Substitutions in a minibinder against 5-formyltetrahydrofolate cyclo-ligase

The target was 5-formyltetrahydrofolate cyclo-ligase from Desulfobulbaceae, an enzyme of folate metabolism.

Target sequence: MQIEEQRRRLRDTVLAARDGLSPARRREKSGAIHAALAGLDAVRRARVIMVYLHFRSEVETLPALAAHLPAGCRLAVPLTRVKGKRLEVFQLTDPDRQLRPGYCGIPEPDPAASQPQEPGEIDLVLVPGSVFDRRGGRLGYGGGYYDRFLAQQAPQAVRIGLAFDLQVVDSLPLLPHDQQLHHLVTESGVIR

The starting binder had 64 residues: MREGFSYRVEVKPLSESWSVLIVFVVDPNGKLFEFGQYVPKEDDPEEVLELALDPFYDFYRYLR

Here is the predicted structure of the unmutated complex.
């Protein structure tokens, strides 16, 4: 079985299990993740935090996560540019005015109503994904958007994956360009 | 494009620098999906549409 097929099958299996969480269970587990995240030194010291906007069965982020982040930190959120498979990042100051359903229905910042965030200023990135391992391995959803962004636009940033325990496996079939995480946080605490 | 799917698109100007594509996709069972894609002025909206539709199939399996 080719490595890409192994990755796809694993992704499909794990995401089906994640979709099986009830909304109440997902909220409860996300809250535990938020509390554990707040305890990391990298989070407490961060001045600019890039956060993904959750959709479907992902670990929930905003708005509840914001209460666990340092007072006065600046939040930034991604906009998907399909051309070039890029993430553009915008400062988030007024979610009600800035966020609109975007690519595949995922909330995204309205670029006409949002100030750009310089990627080189980002202190840490909260990274979504489908499958994770304890050594900092991560599979995304197949587009490579975060791998490219982390390597090319914000290599200086601390990389923290947010996942439910059910998304963590013993070993991932990783490729050379897959970007490693510095930390992984689940409802069981800081795993890495 | 996938067999059995249809789509239509609306293009709306947003500012001097941006437009938005609003894409309505109907799957083979008649289910409607709607999504947006922001397009900077320098990009060709038809090219952006084609690029946005290609990976929709990967996400479609997870939207059902």
């Amino acid at each position: 079985m080719q490595i890409e097929e192994q990755r796809r099958r694993l992704r499909d299996t794990v995401l089906a299990a994640r979709d099986g969480l009830s909304p109440a269970r997902r909220r409860e587990k996300s809250g535990a993740i938020h509390a554990a995240l707040a305890g990391l030194d990298a989070v407490r010291r961060a001045r600019v935090i890039m956060v993904y906007l959750h959709f479907r069965s992902e670990v929930e982020t905003l708005p509840a996560l914001a209460a666990h982040l340092p007072a006065g930190c600046r939040l930034a959120v991604p906009l998907t540019r399909v051309k070039g498979k890029r993430l553009e990042v915008f400062q988030l100051t007024d979610p009600d005015r800035q966020l609109r359903p975007g690519y595949c229905g995922i909330p995204e910042p309205d670029p006409a109503a949002s100030q750009p965030q310089e990627p080189g200023e980002i202190d840490l990135v909260l990274v979504p994904g489908s499958v994770f391992d304890r050594r900092g391995g991560r599979l995304g959803y197949g587009g490579g958007y975060y791998d490219r962004f982390l390597a090319q636009q914000a290599p200086q940033a601390v990389r923290i994956g947010l996942a439910f325990d059910l998304q963590v496996v013993d070993s991932l079939p990783l490729l050379p360009h897959d970007q490693q995480l510095h930390h992984l946080v689940t409802e069981s605490g800081v795993i890495r | 494009m996938r067999e059995g799917f249809s789509y239509r698109v609306e293009v709306k100007p947003l500012s001097e620098s941006w437009s938005v594509l609003i894409v309505f996709v109907v799957d083979p069972n008649g289910k409607l999906f709607e999504f947006g894609q922001y397009v900077p002025k320098e990009d060709d909206p038809e090219e952006v549409l084609e690029l946005a539709l290609d990976p929709f199939y990967d996400f479609y399996r997870y939207l059902r």

The site centered on two stretches of target strand, roughly L79 to K83 and R100 to G105, with the loop around P111 at one end and F55, R56 and the N-terminal helix at the other. The binder met it mainly with its third strand and its helix. All the structures here were modelled, and every effect on binding was a computational judgment of the interface, with nothing measured. Each design was made from the best one so far, the incumbent, and compared with it.

The first design was F35→Y/P40→V, both on the binder's third strand. F35 had rested against target Y103 and C104, and P40 against target R81. With these substitutions made, the binder was predicted to bind worse, and they were dropped. The variant could not be placed reliably on the target, so there were no new contacts to interpret. An added hydroxyl or the loss of proline's rigidity could each have been responsible.

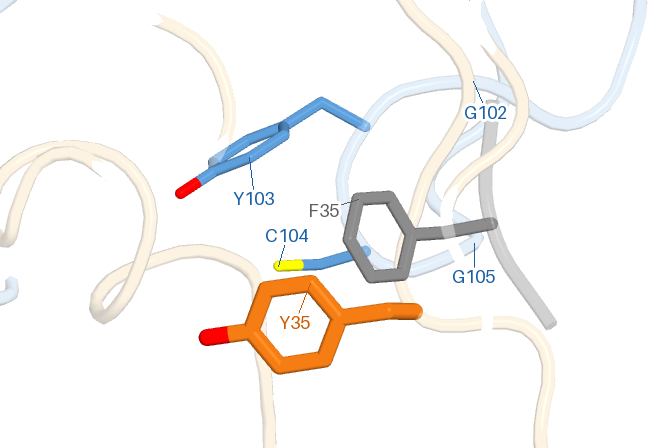
F35→Y overlaid on the earlier pose near target G102, Y103, C104 and G105, with the old side chain gray, the new one orange and target residues blue. Dashes in these pictures mark polar contacts in a single prediction; the text counts only contacts that most of the models share.

Next came S15→M/E47→Q. S15, on the first strand, had only grazed target A112, while E47, on the helix, had formed a salt bridge with target K83. Versus the incumbent, this pair was computed to bind worse and was set aside. Again no trustworthy pose emerged. Glutamine lacks the charge for a salt bridge and methionine is much bulkier than serine, but neither could be singled out.

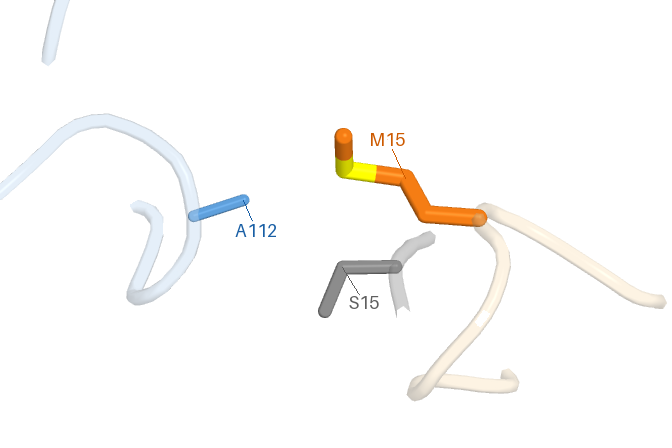
S15→M beside target A112.

F35→E/D43→Y replaced the ring that lay on target Y103 and C104, along with a loop aspartate that paired with target R81 and K83. In terms of predicted binding, this was a step backward, and the starting design remained the incumbent. The binding geometry was too uncertain to read. Plausibly, a charge was unwelcome where a nonpolar ring had been, or the basic target residues missed their acidic partner.

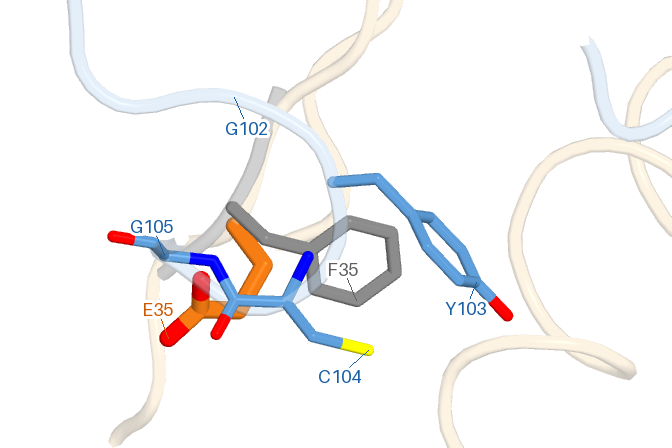
F35→E superimposed on the earlier pose, with target G102, Y103, C104 and G105.

E47→T, on its own, changed the glutamate that bridged to target K83. With it in place, modelled binding stayed about level, and the incumbent was retained. T47 made no lasting contact with the target, and binder F59 came away from target C104. That salt bridge apparently contributed little, as is common when water competes for both charges. Its loss alone was therefore an unlikely explanation for the S15→M/E47→Q result.

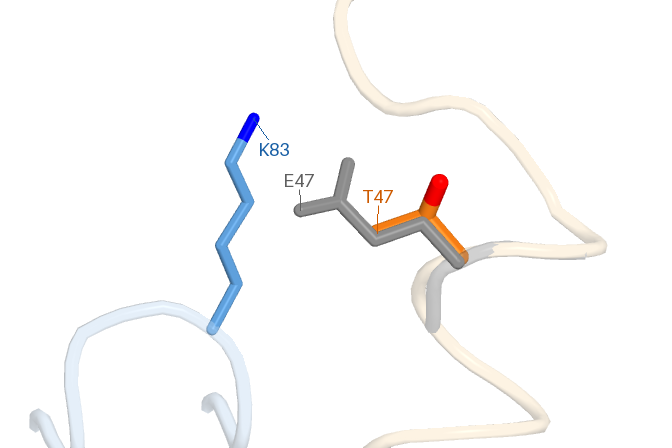
E47→T next to target K83.

G36→N put a side chain on a third-strand glycine whose backbone hydrogen-bonded to the backbone of target G102 and Y103. The prediction was that the binder would bind better with this change, and it became the incumbent. N36 preserved the backbone pairing, leaned on target G102 and added a hydrogen bond to the backbone of target P101. The likely advantage was that a short amide could reach a nearby backbone group without disturbing the paired strands.

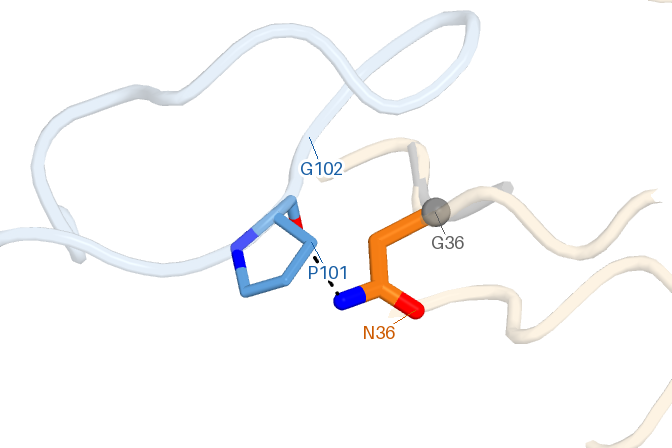
G36→N with target P101 and G102.

L32→E/E34→K altered two residues earlier in the same strand, neither in steady contact with the target. Against the incumbent, the pair was expected to bind about equally well, and it was not kept. The new side chains also stayed clear of the target, which probably explains why their charges mattered so little. Binder W18 picked up a contact with target E88, to no evident benefit.

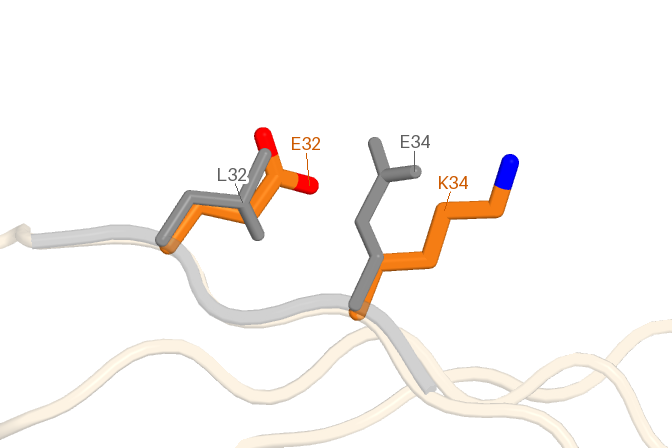
L32→E/E34→K, with no target residue near enough to draw.

In V26→T/P55→D, the valine on the second strand had no persistent target contact, and the proline in the helix just brushed target Y103. For computed binding, this was a large improvement, and both substitutions were carried forward. T26 remained out of contact. D55 formed a salt bridge with target K85, hydrogen-bonded to target Y103 and Y145, and sat against the Y103 side chain. Elsewhere, binder W18 gained target L79 and E88, and the backbone pairing of N36 shifted from target G102 to P101, while D43 lost target K83 and A52 loosened from target V82. D55 was the likelier source of the gain, since a carboxylate suits a cluster of lysine and tyrosine donors and removing proline can relax a helix. It was never tested alone, however.

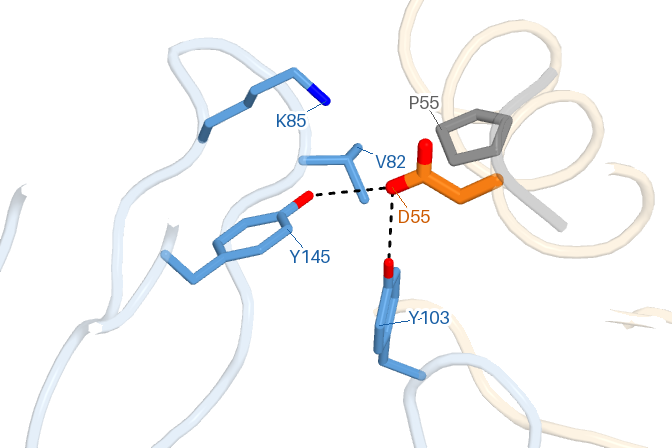
P55→D among target V82, K85, Y103 and Y145.

W18→Y changed a second-strand tryptophan that spread across target L79, R81, E88 and P111. With tyrosine there, predicted binding fell, so tryptophan stayed. Y18 hydrogen-bonded to target E88 and still touched P111, but no longer reached L79 or R81, and binder Y38 lost target D110. A new hydrogen bond seemingly could not replace the broad surface of the indole.

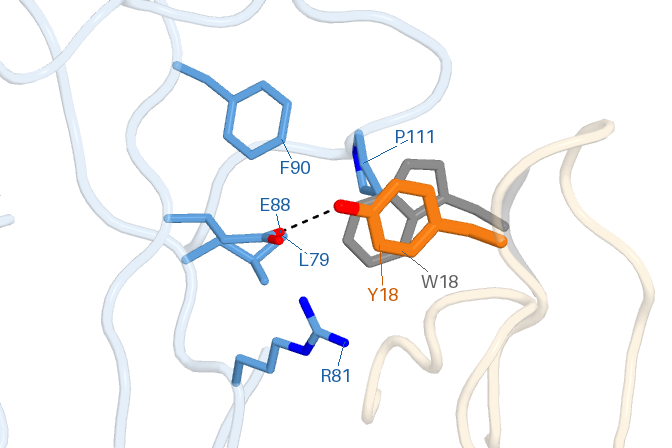
W18→Y with target L79, R81, E88, F90 and P111.

A52→L/F59→L put leucine at two helix positions. In the incumbent, A52 only skimmed target V82, and F59 was in similarly light contact with target Y103, C104, Y141 and G143. Once both were made, the binder was expected to bind better, and this design took over as incumbent. L52 settled against target V82 and Y103, and L59 against target Y103 and Y141. Binder F35, V48 and Y62 also gained contacts with target G105, V82 and R11, respectively. Leucine may have filled space that alanine left empty, and fitted more closely than a rigid phenyl ring, though the two contributions could not be separated.

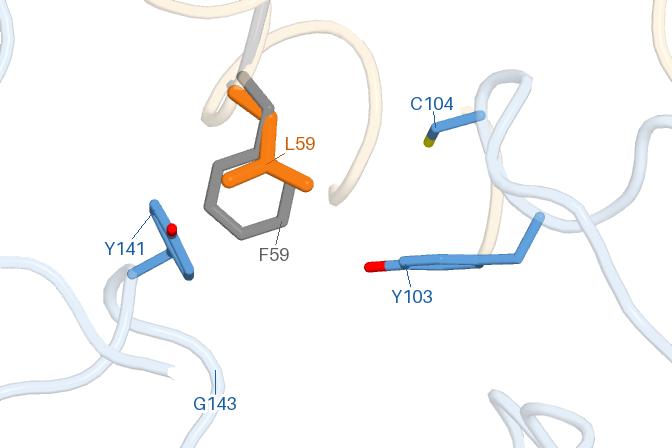
F59→L near target Y103, C104, Y141 and G143.

W18→V/L63→A shrank side chains at both ends of the interface. W18 had covered target L79, R81, E88 and P111, while L63 had lain on target F55 and hydrogen-bonded through its backbone to target R56. Relative to the incumbent, the design was modelled as binding far worse and was discarded. V18 had no stable hold on the target, and A63 touched target C104 instead. Binder L14 lost target P111 and N36 lost its backbone pairing with target P101, although F35 and Q37 found new contacts. This suggested that the binder shifted when it lost nonpolar bulk. The result agreed with W18→Y, but L63→A could have shared the blame.

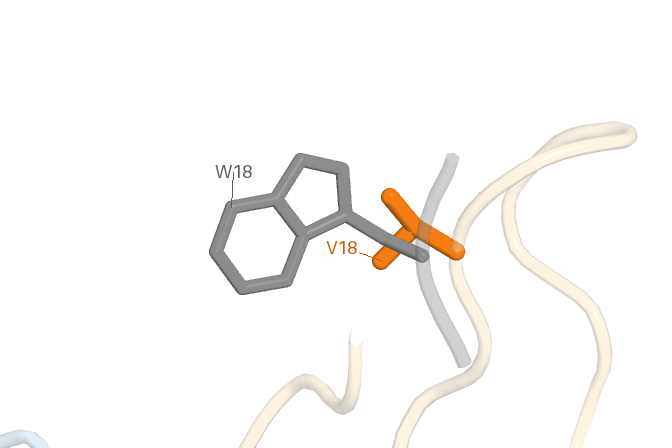
W18→V, with the old binder laid onto the new pose and no target residue close enough to show.

F35→L exchanged the ring that now lay along target G102, C104 and G105 for an aliphatic side chain. In predicted binding it was a large step backward, and phenylalanine was kept. L35 held on to target C104 alone. Binder W18 came off target L79 and R81, and L14 off target P111, despite new contacts by binder N36, Q37 and L63. Being hydrophobic was apparently insufficient here. Glycines expose flat backbone that a phenyl ring can cover well, and the earlier designs with tyrosine and glutamate were at least consistent with a preference for a plain, nonpolar ring.

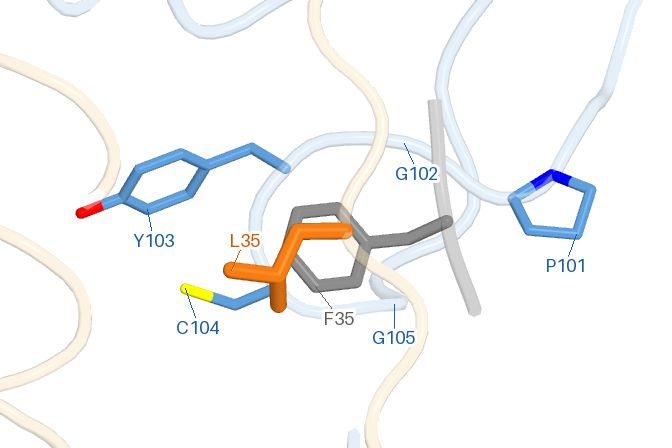
F35→L alongside target P101 through G105.

L63→I moved the branch point of the leucine that touched target F55 and made a backbone hydrogen bond to target R56. With isoleucine in place, computed binding held roughly steady, and the incumbent stood. I63 still met target F55 but lacked the hydrogen bond, which suggested that the bond was dispensable and either side chain would serve.

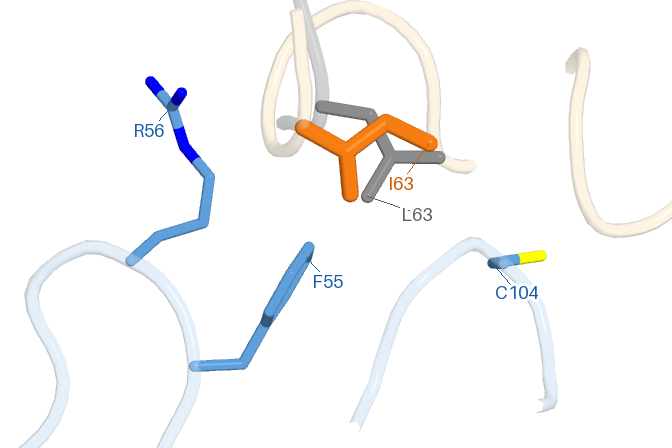
L63→I with target F55, R56 and C104.

Y38→H/E47→K replaced a third-strand tyrosine nestled against target L79, D110 and P111, and reversed the charge facing target K83. Given these changes, the binder was predicted to bind far worse, and neither was adopted. H38 kept target L79 and P111 but lost D110, and K47 found no steady partner. Binder W18 also lost target L79 and E88, and F35 lost target G105. Since threonine had been tolerated at 47, the missing salt bridge was an unlikely cause. The smaller ring at 38, repulsion between the lysines, or both were more plausible.

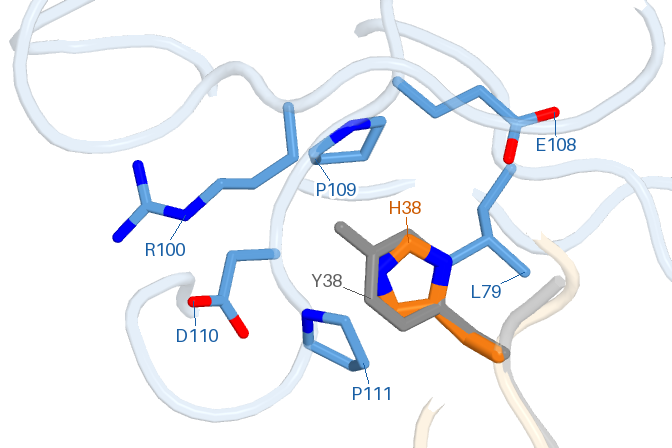
Y38→H near target L79, R100 and E108 through P111.

Y38→L/D43→E changed that same tyrosine on target L79, D110 and P111, and lengthened the aspartate paired with target R81. Versus the incumbent, it was computed to bind far worse and was rejected. E43 maintained the salt bridge, whereas L38, like histidine, kept target L79 and P111 but missed D110. Binder L14 left target P111 and A112, and W18 left target R81. Together, the two designs suggested that the full length of tyrosine helped seat this end of the sheet, although neither isolated position 38.

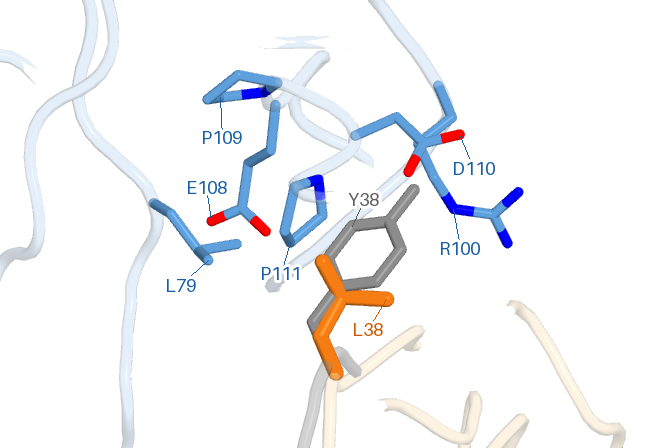
Y38→L near target L79, R100 and E108 through P111.

E47→T/R61→K removed the glutamate that paired with target K83 and swapped an arginine that bridged to target D12 while lying near the like-charged target R8. For expected binding, this was neither a clear gain nor a clear loss, so the incumbent was unchanged. T47 again lost touch with the target, and binder L59 slipped off target Y141. K61 rested against target D12 and kept both the salt bridge and the proximity to R8, so the charge balance there was probably much the same.

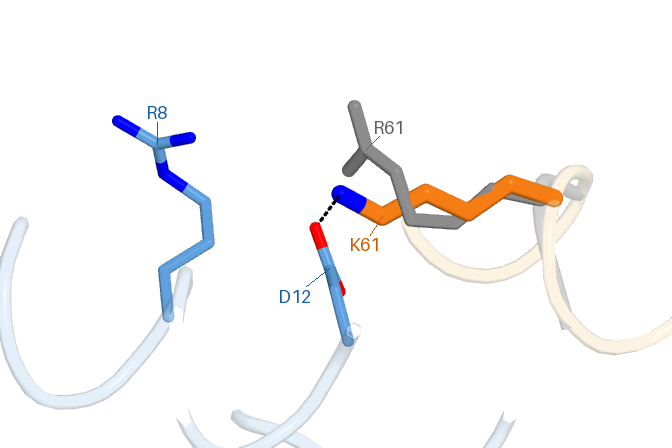
R61→K with target R8 and D12.

The best design overall carried V26→T/G36→N/A52→L/P55→D/F59→L. It was predicted to bind far better than the start, with a confidently modelled interface.

Final sequence: MREGFSYRVEVKPLSESWSVLIVFVTDPNGKLFEFNQYVPKEDDPEEVLELLLDDFYDLYRYLR

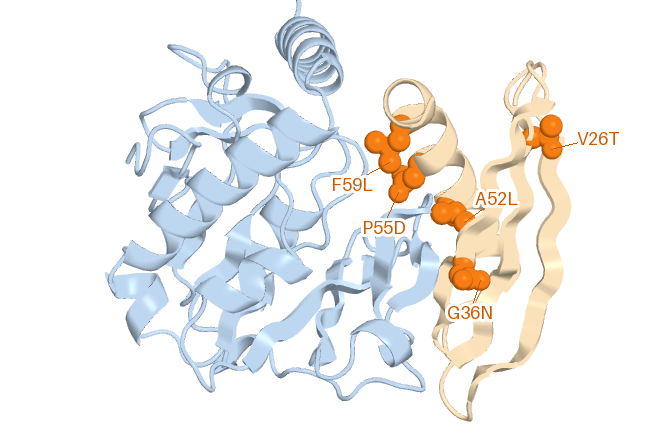
The final complex, with the target pale blue, the binder pale orange and the side chains that differ from the start as orange spheres.

For this target, the predictions favored a binder strand paired with the backbone of target P101 to Y103, with asparagine at binder position 36 adding a hydrogen bond. Around that strand they favored large aromatics: phenylalanine at 35 over target G102, C104 and G105, tryptophan at 18 across target L79, R81, E88 and P111, and probably tyrosine at 38 reaching target D110. On the helix, where the evidence came from paired substitutions, they favored aspartate at 55 facing target K85, Y103 and Y145, and leucines at 52 and 59 flanking target Y103. Threonine at 47, lysine at 61 and isoleucine at 63 were tolerated. The main thing they argued against was making the aromatics at 18, 35 or 38 smaller or more polar, since every design that did so had weaker predicted binding.